The target is tRNA (adenosine(37)-N6)-threonylcarbamoyltransferase complex dimerization subunit type 1 TsaB, from an unclassified Fusibacter.

Target sequence: MMLLAIDATTKTASCALSKDGMLLAFTTLNSKKTHSQTLLPLIDQILKQCDAKVSDIRGIIVANGPGSFTGLRIALSTVKALAHPFNTPIYAVSTLKALSYHGKRFSGLVCPILDARRGQVYTAVYDHQGAVIKADTWKMVDLLEKLEGKKVLFVGDGVPVHRGLISDILGESAYFGDQREVLNTAIGLFDAYEQGDYTLSDYKSLEADYLRKPQAERELEEKSKC

Starting minibinder: MATLEELVEKFKSLSPEEQKEKLSDFVGDKKKANEFWEKNKDLGLEKFMKKLGKFVAEELGIKEPDKSMLYAIFVFLAS

A model of the two together, with the target as the first chain:
Amino acid sequence: MMLLAIDATTKTASCALSKDGMLLAFTTLNSKKTHSQTLLPLIDQILKQCDAKVSDIRGIIVANGPGSFTGLRIALSTVKALAHPFNTPIYAVSTLKALSYHGKRFSGLVCPILDARRGQVYTAVYDHQGAVIKADTWKMVDLLEKLEGKKVLFVGDGVPVHRGLISDILGESAYFGDQREVLNTAIGLFDAYEQGDYTLSDYKSLEADYLRKPQAERELEEKSKC
Amino acid sequence: MATLEELVEKFKSLSPEEQKEKLSDFVGDKKKANEFWEKNKDLGLEKFMKKLGKFVAEELGIKEPDKSMLYAIFVFLAS
Repeated sequence: MMLLAIDATTKTASCALSKDGMLLAFTTLNSKKTHSQTLLPLIDQILKQCDAKVSDIRGIIVANGPGSFTGLRIALSTVKALAHPFNTPIYAVSTLKALSYHGKRFSGLVCPILDARRGQVYTAVYDHQGAVIKADTWKMVDLLEKLEGKKVLFVGDGVPVHRGLISDILGESAYFGDQREVLNTAIGLFDAYEQGDYTLSDYKSLEADYLRKPQAERELEEKSKC
Repeated sequence: MATLEELVEKFKSLSPEEQKEKLSDFVGDKKKANEFWEKNKDLGLEKFMKKLGKFVAEELGIKEPDKSMLYAIFVFLAS
């Protein structure tokens, strides 16, 4: 059973191919080129290096968000296009859940963070049993108040942006992923797939998870508070 | 989902400036994109589709793209 995994939700583009549970190939590109220029060549390269065709793929695992709006659109469009001719099953995985697998051997909490600007992050907090704080948008300061006194590993592209604030509030209880653990990679998607941490989808129904409510909805909610 | 022909028709329905811009952005070379467009813009749909797929695949380094890879290329161009 051949599976293709794709993560292009951040500035990195990553894909991986497995067959019968064995990782055959894995490529991550952290470059300044756009995902429109890089994602398809990466997928083509990995398939050809493994002597495989798109028709051989029995499932596509994709990070469907949260993440960059442009990166998500490109990733999901690519997956839909590859799945369409064969109605290939799509396994949608949270970007945050996939990142959390960088910390699968960490003894404390694992907190993937993606920068969402204005002092905010897309984040969740996991222990070995699952999510202890559900995926949502948080002000970093409010999240850190909830994490005071706890041993926490932070991963994801929000780490460079928020490291100073995290250290100021949590001190020695905060741990940080290295340069490799702040990048999204397709490997975490296989971990999530094997654990059943996905939503089954197809090329018709696959949607991005942005987490952030549209501005109009936030304005309506504020008016209804009276 | 759209057929290959529908995707290329959608791309051709864009203004000349939009077509050239999308080609340029996708292949990362404005001069090559514009030269391809000027040479081929008046071809019939089927011939244009074949040349377009070949051009973009070559510029991306995708050798002998199969039907699924061509479909993905046209999705990007029409999006």

All structures and effects on binding described here are computed, not measured.

Trial 1 makes E64V in the starting design and is predicted to be deleterious. The binder's loop residue Glu64 only grazes target Lys48, and the variant cannot be placed reliably. A lost charge attraction may be the cause. The mutation is dropped.

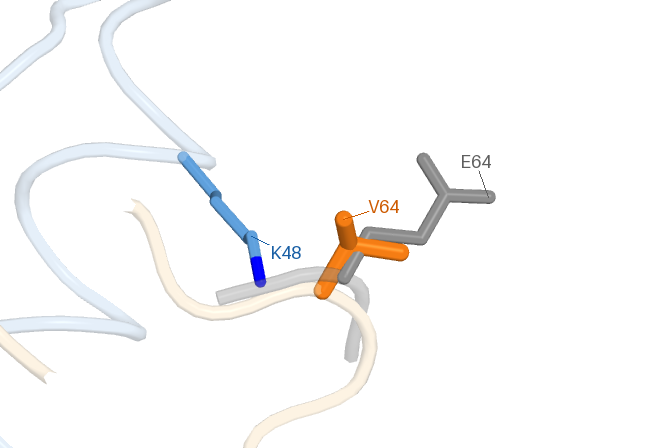
E64V beside target Lys48, with the old side chain gray, the new one orange and target residues blue. The close-ups each come from a single predicted structure, whose polar contacts are dashed; the text goes by what most predictions agree on, which may be fewer bonds.

In trial 2, L60F, G61N and A72N make the design far less likely to bind, by the model. Originally, binder Leu60 rests against target Gln37 and Pro41, Gly61 skims target Asp44, and Ala72 meets target Leu40. No dependable pose emerges. A polar asparagine may suit Leu40 poorly, but the effects cannot be separated, and all three are discarded.

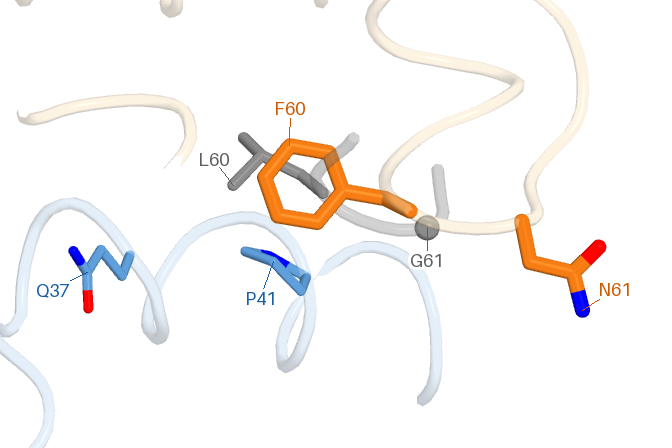
L60F and G61N laid onto the earlier pose, near target Gln37 and Pro41.

Trial 3, F76K, is predicted to be neutral. Phe76, in binder helix 5, contacts target Leu40, Ile74 and Thr78, whereas lysine keeps only Leu40, perhaps through its hydrocarbon stem. The ring seems dispensable, but the starting design remains the running best.

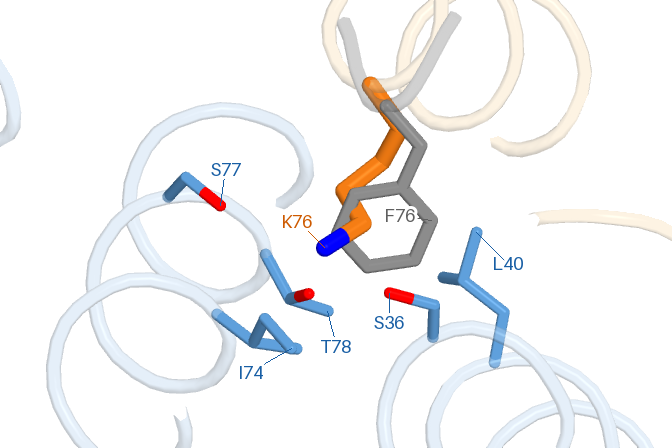
F76K with target Ser36, Leu40, Ile74, Ser77 and Thr78.

I62L, in trial 4, is expected to hurt and is not kept. The binder's loop residue Ile62 nestles against target Leu40, Pro41 and Asp44, while the leucine variant has no reliable pose. The two side chains match in size, so branching probably matters.

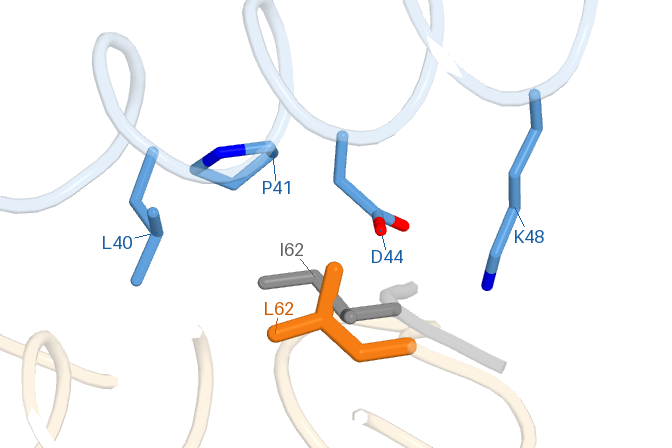
I62L with target Leu40, Pro41, Asp44 and Lys48.

With I73V in trial 5, the design is predicted to bind much more weakly. Binder Ile73 only brushes target Leu40, and the variant's placement is uncertain. The contacts do not explain so large an effect. Isoleucine stays.

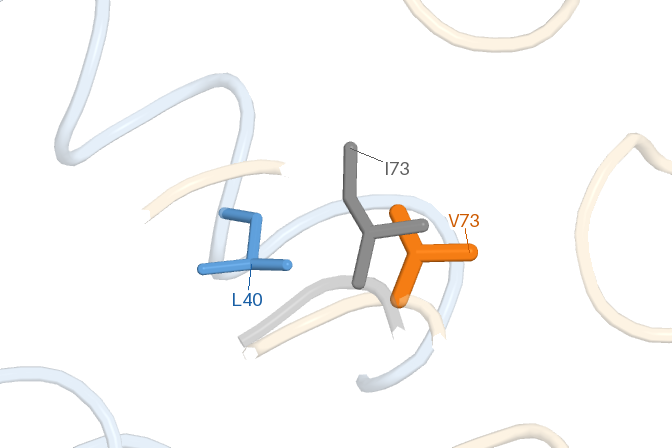
I73V laid onto the earlier pose, beside target Leu40.

Trial 6 makes M1E, and the modelled interface fares about the same. Binder Met1 lies against target Lys80, His84 and Tyr203, of which glutamate retains only His84. A new hydrogen bond from binder Tyr71 to that histidine may compensate. The running best is unchanged.

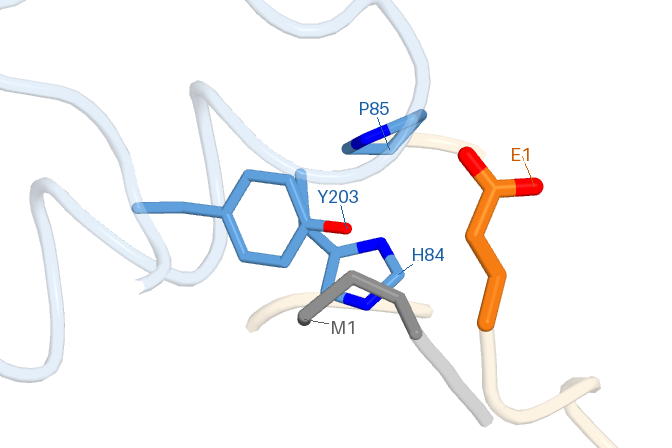
M1E with target His84, Pro85 and Tyr203, the old binder laid onto the new pose.

Trial 7, I62D, is predicted to be strongly deleterious and is dropped. It puts a negative charge where isoleucine meets target Leu40, Pro41 and the acidic Asp44. Lost nonpolar contact and repulsion are plausible costs in this sequence, though there is no trustworthy pose to show them.

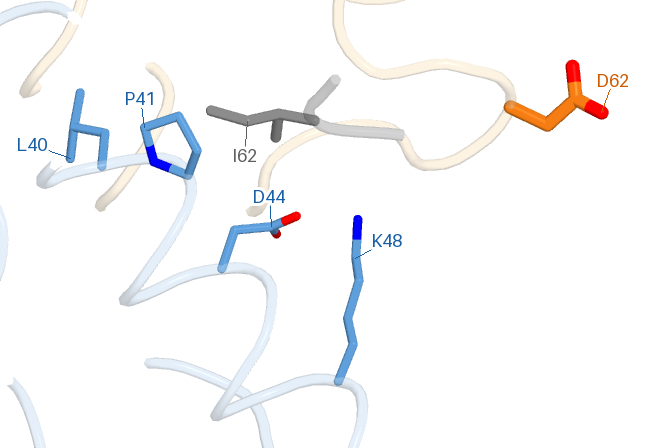
I62D laid onto the earlier pose, with target Leu40, Pro41, Asp44 and Lys48.

Trial 8 pairs M1Q with F26M, and the modelled interface improves. Gln1 keeps only a light touch on target His84. In binder helix 2, Phe26's contact with target Ser36 gives way to methionine's glancing contacts with Ser36, Gln37 and Leu40. Since both sites loosen, the benefit may be indirect: binder Asp25 gains a backbone hydrogen bond to target Ser36. The double mutant becomes the running best.

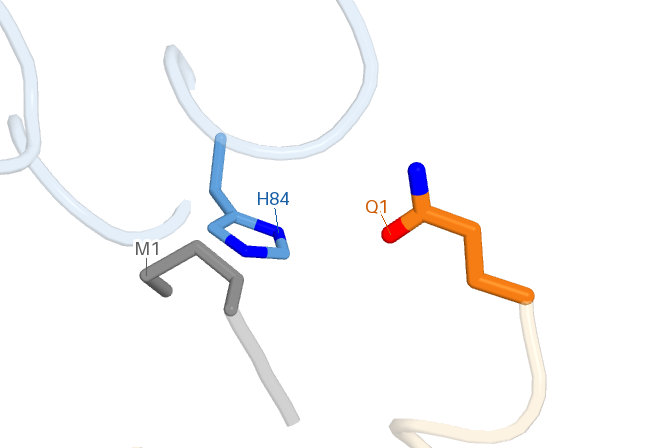
M1Q beside target His84, the old binder laid onto the new pose.

Trial 9 makes I62D on this new background, where it is expected to help. Asp62 gives up target Leu40 and Pro41 and sits against the like-charged Asp44, but forms a salt bridge with target Lys48. The binder shifts, and its Asp25 gains a salt bridge to target Arg73 and contact with Ile74. These gains may outweigh the local costs. The contrast with trial 7 shows how much a mutation depends on the rest of the sequence. Asp62 is carried forward.

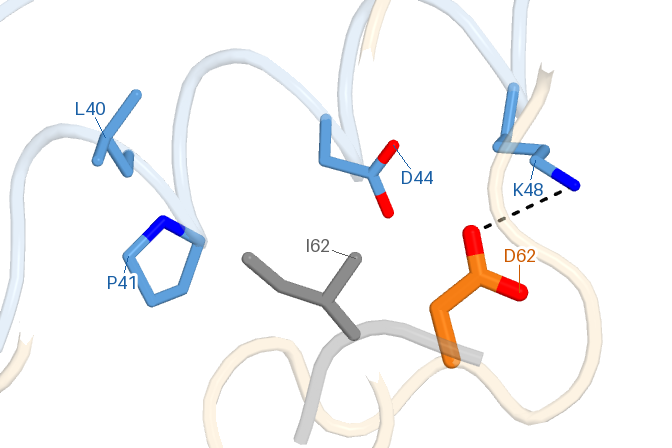
I62D with target Leu40, Pro41, Asp44 and Lys48.

In trial 10, M26F, D62I and F76L give a design predicted to bind more tightly, which becomes the running best. The pose shifts again. Phe26 regains target Ser36 and Ile62 regains target Leu40 and Pro41, while both salt bridges from trial 9 disappear. Binder position 76 goes from touching target Ser77, Thr78 and Ala81 to touching Leu40 and Ser77. Restored nonpolar contact may more than repay the lost charge pairs, but no single mutation can take the credit. The design now differs from the start by M1Q and F76L.

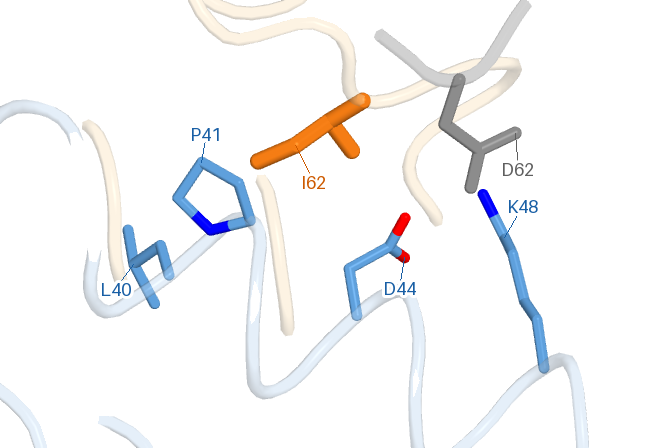
D62I with target Leu40, Pro41, Asp44 and Lys48.

Trial 11 combines D25N, G28A and Y71L, and the modelled interface deteriorates. Asn25 loses the backbone hydrogen bond to target Gln37, which binder position 28 only skims before and after. Leu71 retains tyrosine's contacts with target Ala81, His84 and Pro85, but has no hydroxyl to bond with His84. Either missing hydrogen bond could matter. None of the three is kept.

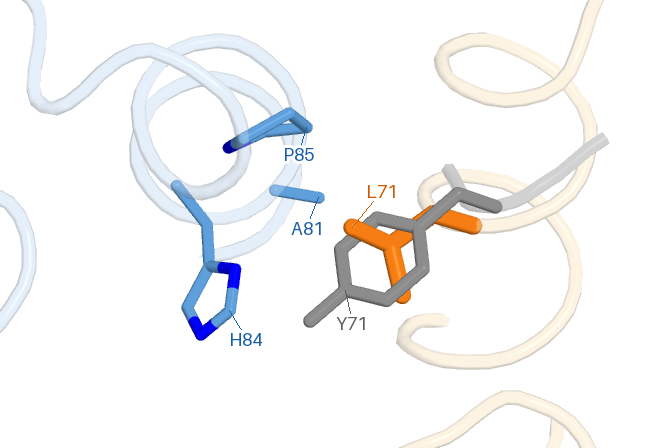
Y71L with target Ala81, His84 and Pro85.

Together, I62D and Y71L in trial 12 are expected to hurt badly and are discarded. Asp62 again trades nonpolar contacts for a salt bridge to target Lys48, while Leu71 holds only target Pro85. The binder shifts and loses contacts with target Ser36 and Gln37. Unlike in trial 9, no bridge to target Arg73 appears, which may leave the costs uncompensated.

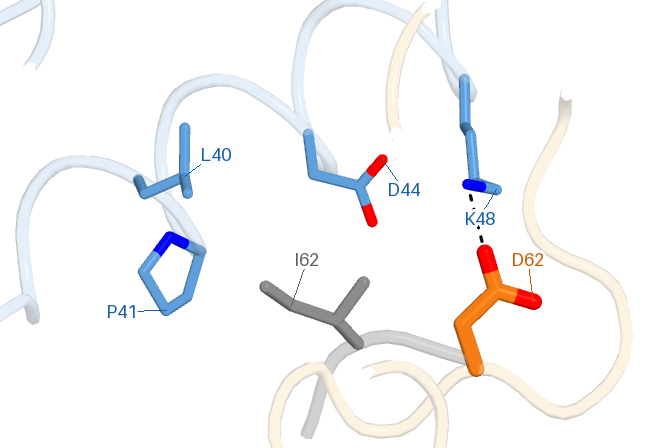
I62D with target Leu40, Pro41, Asp44 and Lys48.

Trial 13 introduces L60G and M69D, making the design far less likely to bind, by the model. Glycine removes the side chain that covers target Gln37 and Pro41. Aspartate places a charge where binder Met69 meets target Leu40 and Asp44. Either could be costly, but no reliable pose is available to tell. Both are dropped.

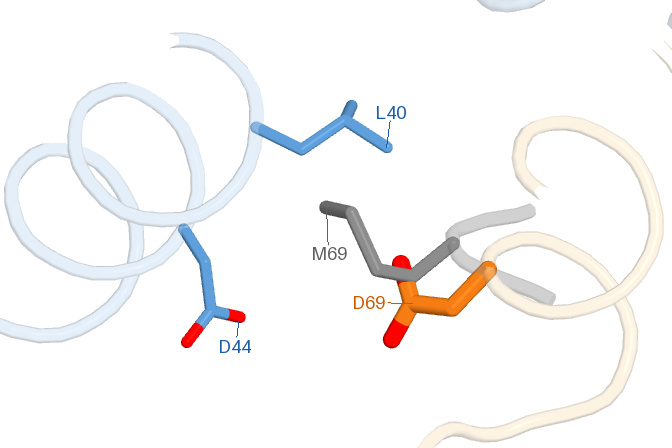
M69D laid onto the earlier pose, with target Leu40 and Asp44.

With I62N in trial 14, the modelled interface deteriorates sharply. Asparagine hydrogen-bonds to target Asp44 but abandons Leu40 and Pro41, and the binder also loses contacts with target Gln37. Because asparagine is uncharged, repulsion alone is unlikely to explain the setbacks at this position. Ile62 stays.

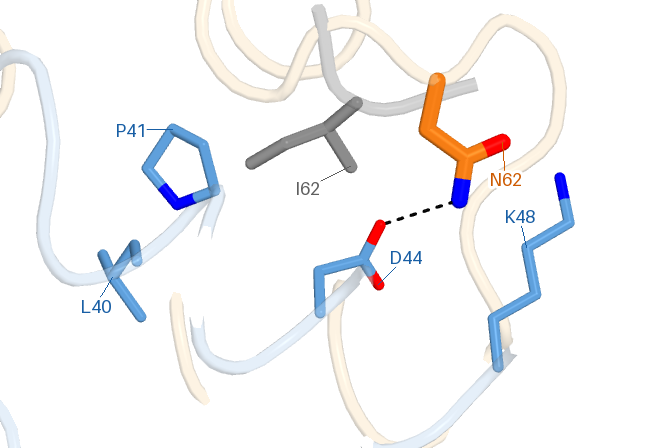
I62N with target Leu40, Pro41, Asp44 and Lys48.

Trial 15, with L60F, K63H and A72L, is predicted to be strongly deleterious and is set aside. It enlarges the side chains facing target Gln37, Pro41 and Leu40, and replaces binder Lys63, which has a backbone hydrogen bond with target Lys48. Crowding is possible, but the variant's pose is too uncertain to say.

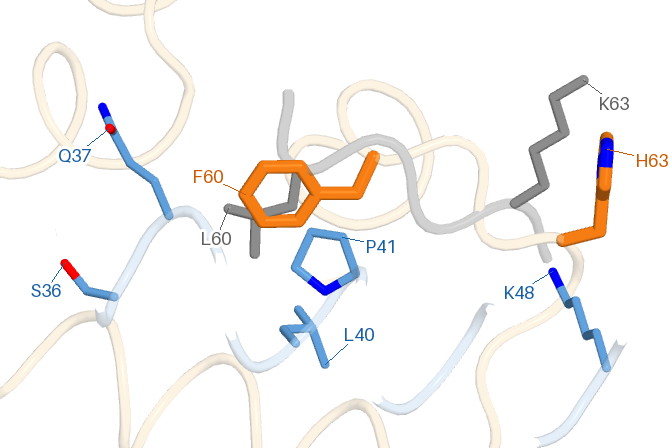
L60F and K63H with target Ser36, Gln37, Leu40, Pro41 and Lys48.

In trial 16, F26M, L60F and L76I yield a design predicted to bind more weakly. Phe60 adds target Leu40 to its contacts, but Met26 only grazes target Ser36 and Gln37, and Ile76 loses target Ser77. Binder Ile62 also loses target Pro41, perhaps displaced by the nearby ring. The running best stands.

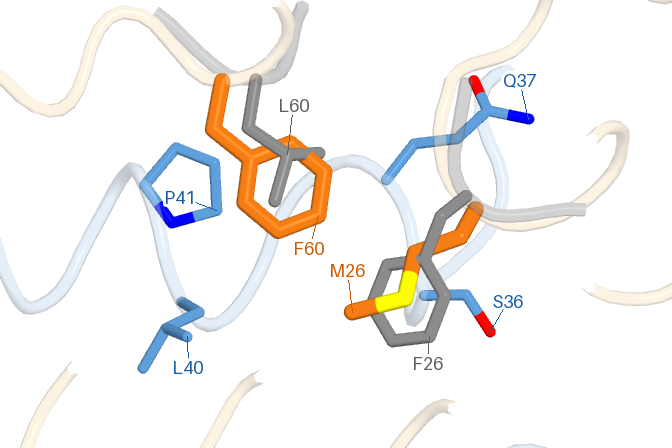
L60F and F26M with target Ser36, Gln37, Leu40 and Pro41.

Trial 17, D25E, is predicted to be beneficial and is kept. Asp25 has a backbone hydrogen bond with target Gln37. Glu25 instead lies against target Ser36, hydrogen-bonds to it and forms a salt bridge with Arg73. Binder Phe26 gains target Ile74, while Leu76 loses target Leu40. The extra methylene probably lets the acid reach Arg73 while binder Ile62 stays seated.

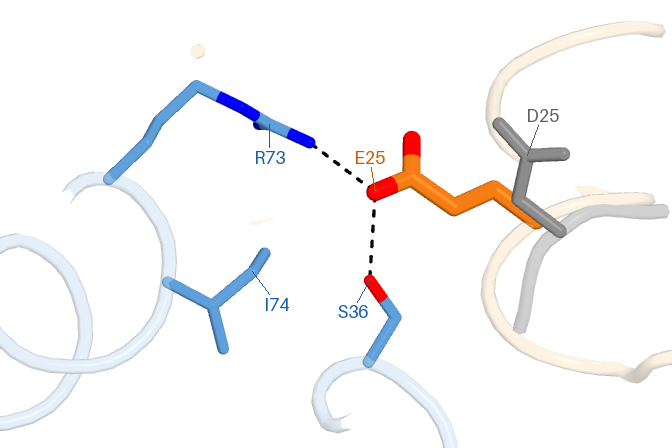
D25E with target Ser36, Arg73 and Ile74.

The overall best carries M1Q, D25E and F76L. By the model, it is far more likely to bind than the start, and its interface is confidently predicted.

Final sequence: QATLEELVEKFKSLSPEEQKEKLSEFVGDKKKANEFWEKNKDLGLEKFMKKLGKFVAEELGIKEPDKSMLYAIFVLLAS

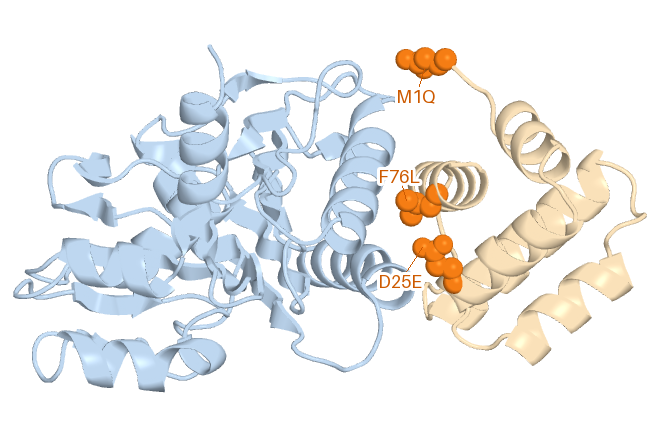
The final complex, with the target pale blue, the binder pale orange and side chains that differ from the start as orange spheres.

The predictions favor a binder that covers target Leu40 and Pro41 with nonpolar side chains, here Leu60, Ile62, Met69 and Ala72. Position 62 appears sensitive to shape and prefers isoleucine, with aspartate helping in only one shifted pose. Along binder helix 5, Ser68 meets target Val54, Val75 meets target Ala81, and Tyr71 offers a ring and a hydrogen bond to target His84. Leucine suffices at position 76. In helix 2, the predictions favor a long acidic side chain at 25 for target Arg73 and Ser36, with Phe26 against target Ser36 and Ile74.

They disfavor leucine or asparagine at binder position 62 and valine at 64 or 73. Replacing Leu60, Met69, Tyr71 or Ala72 also looks risky, though that evidence comes only from combined mutations.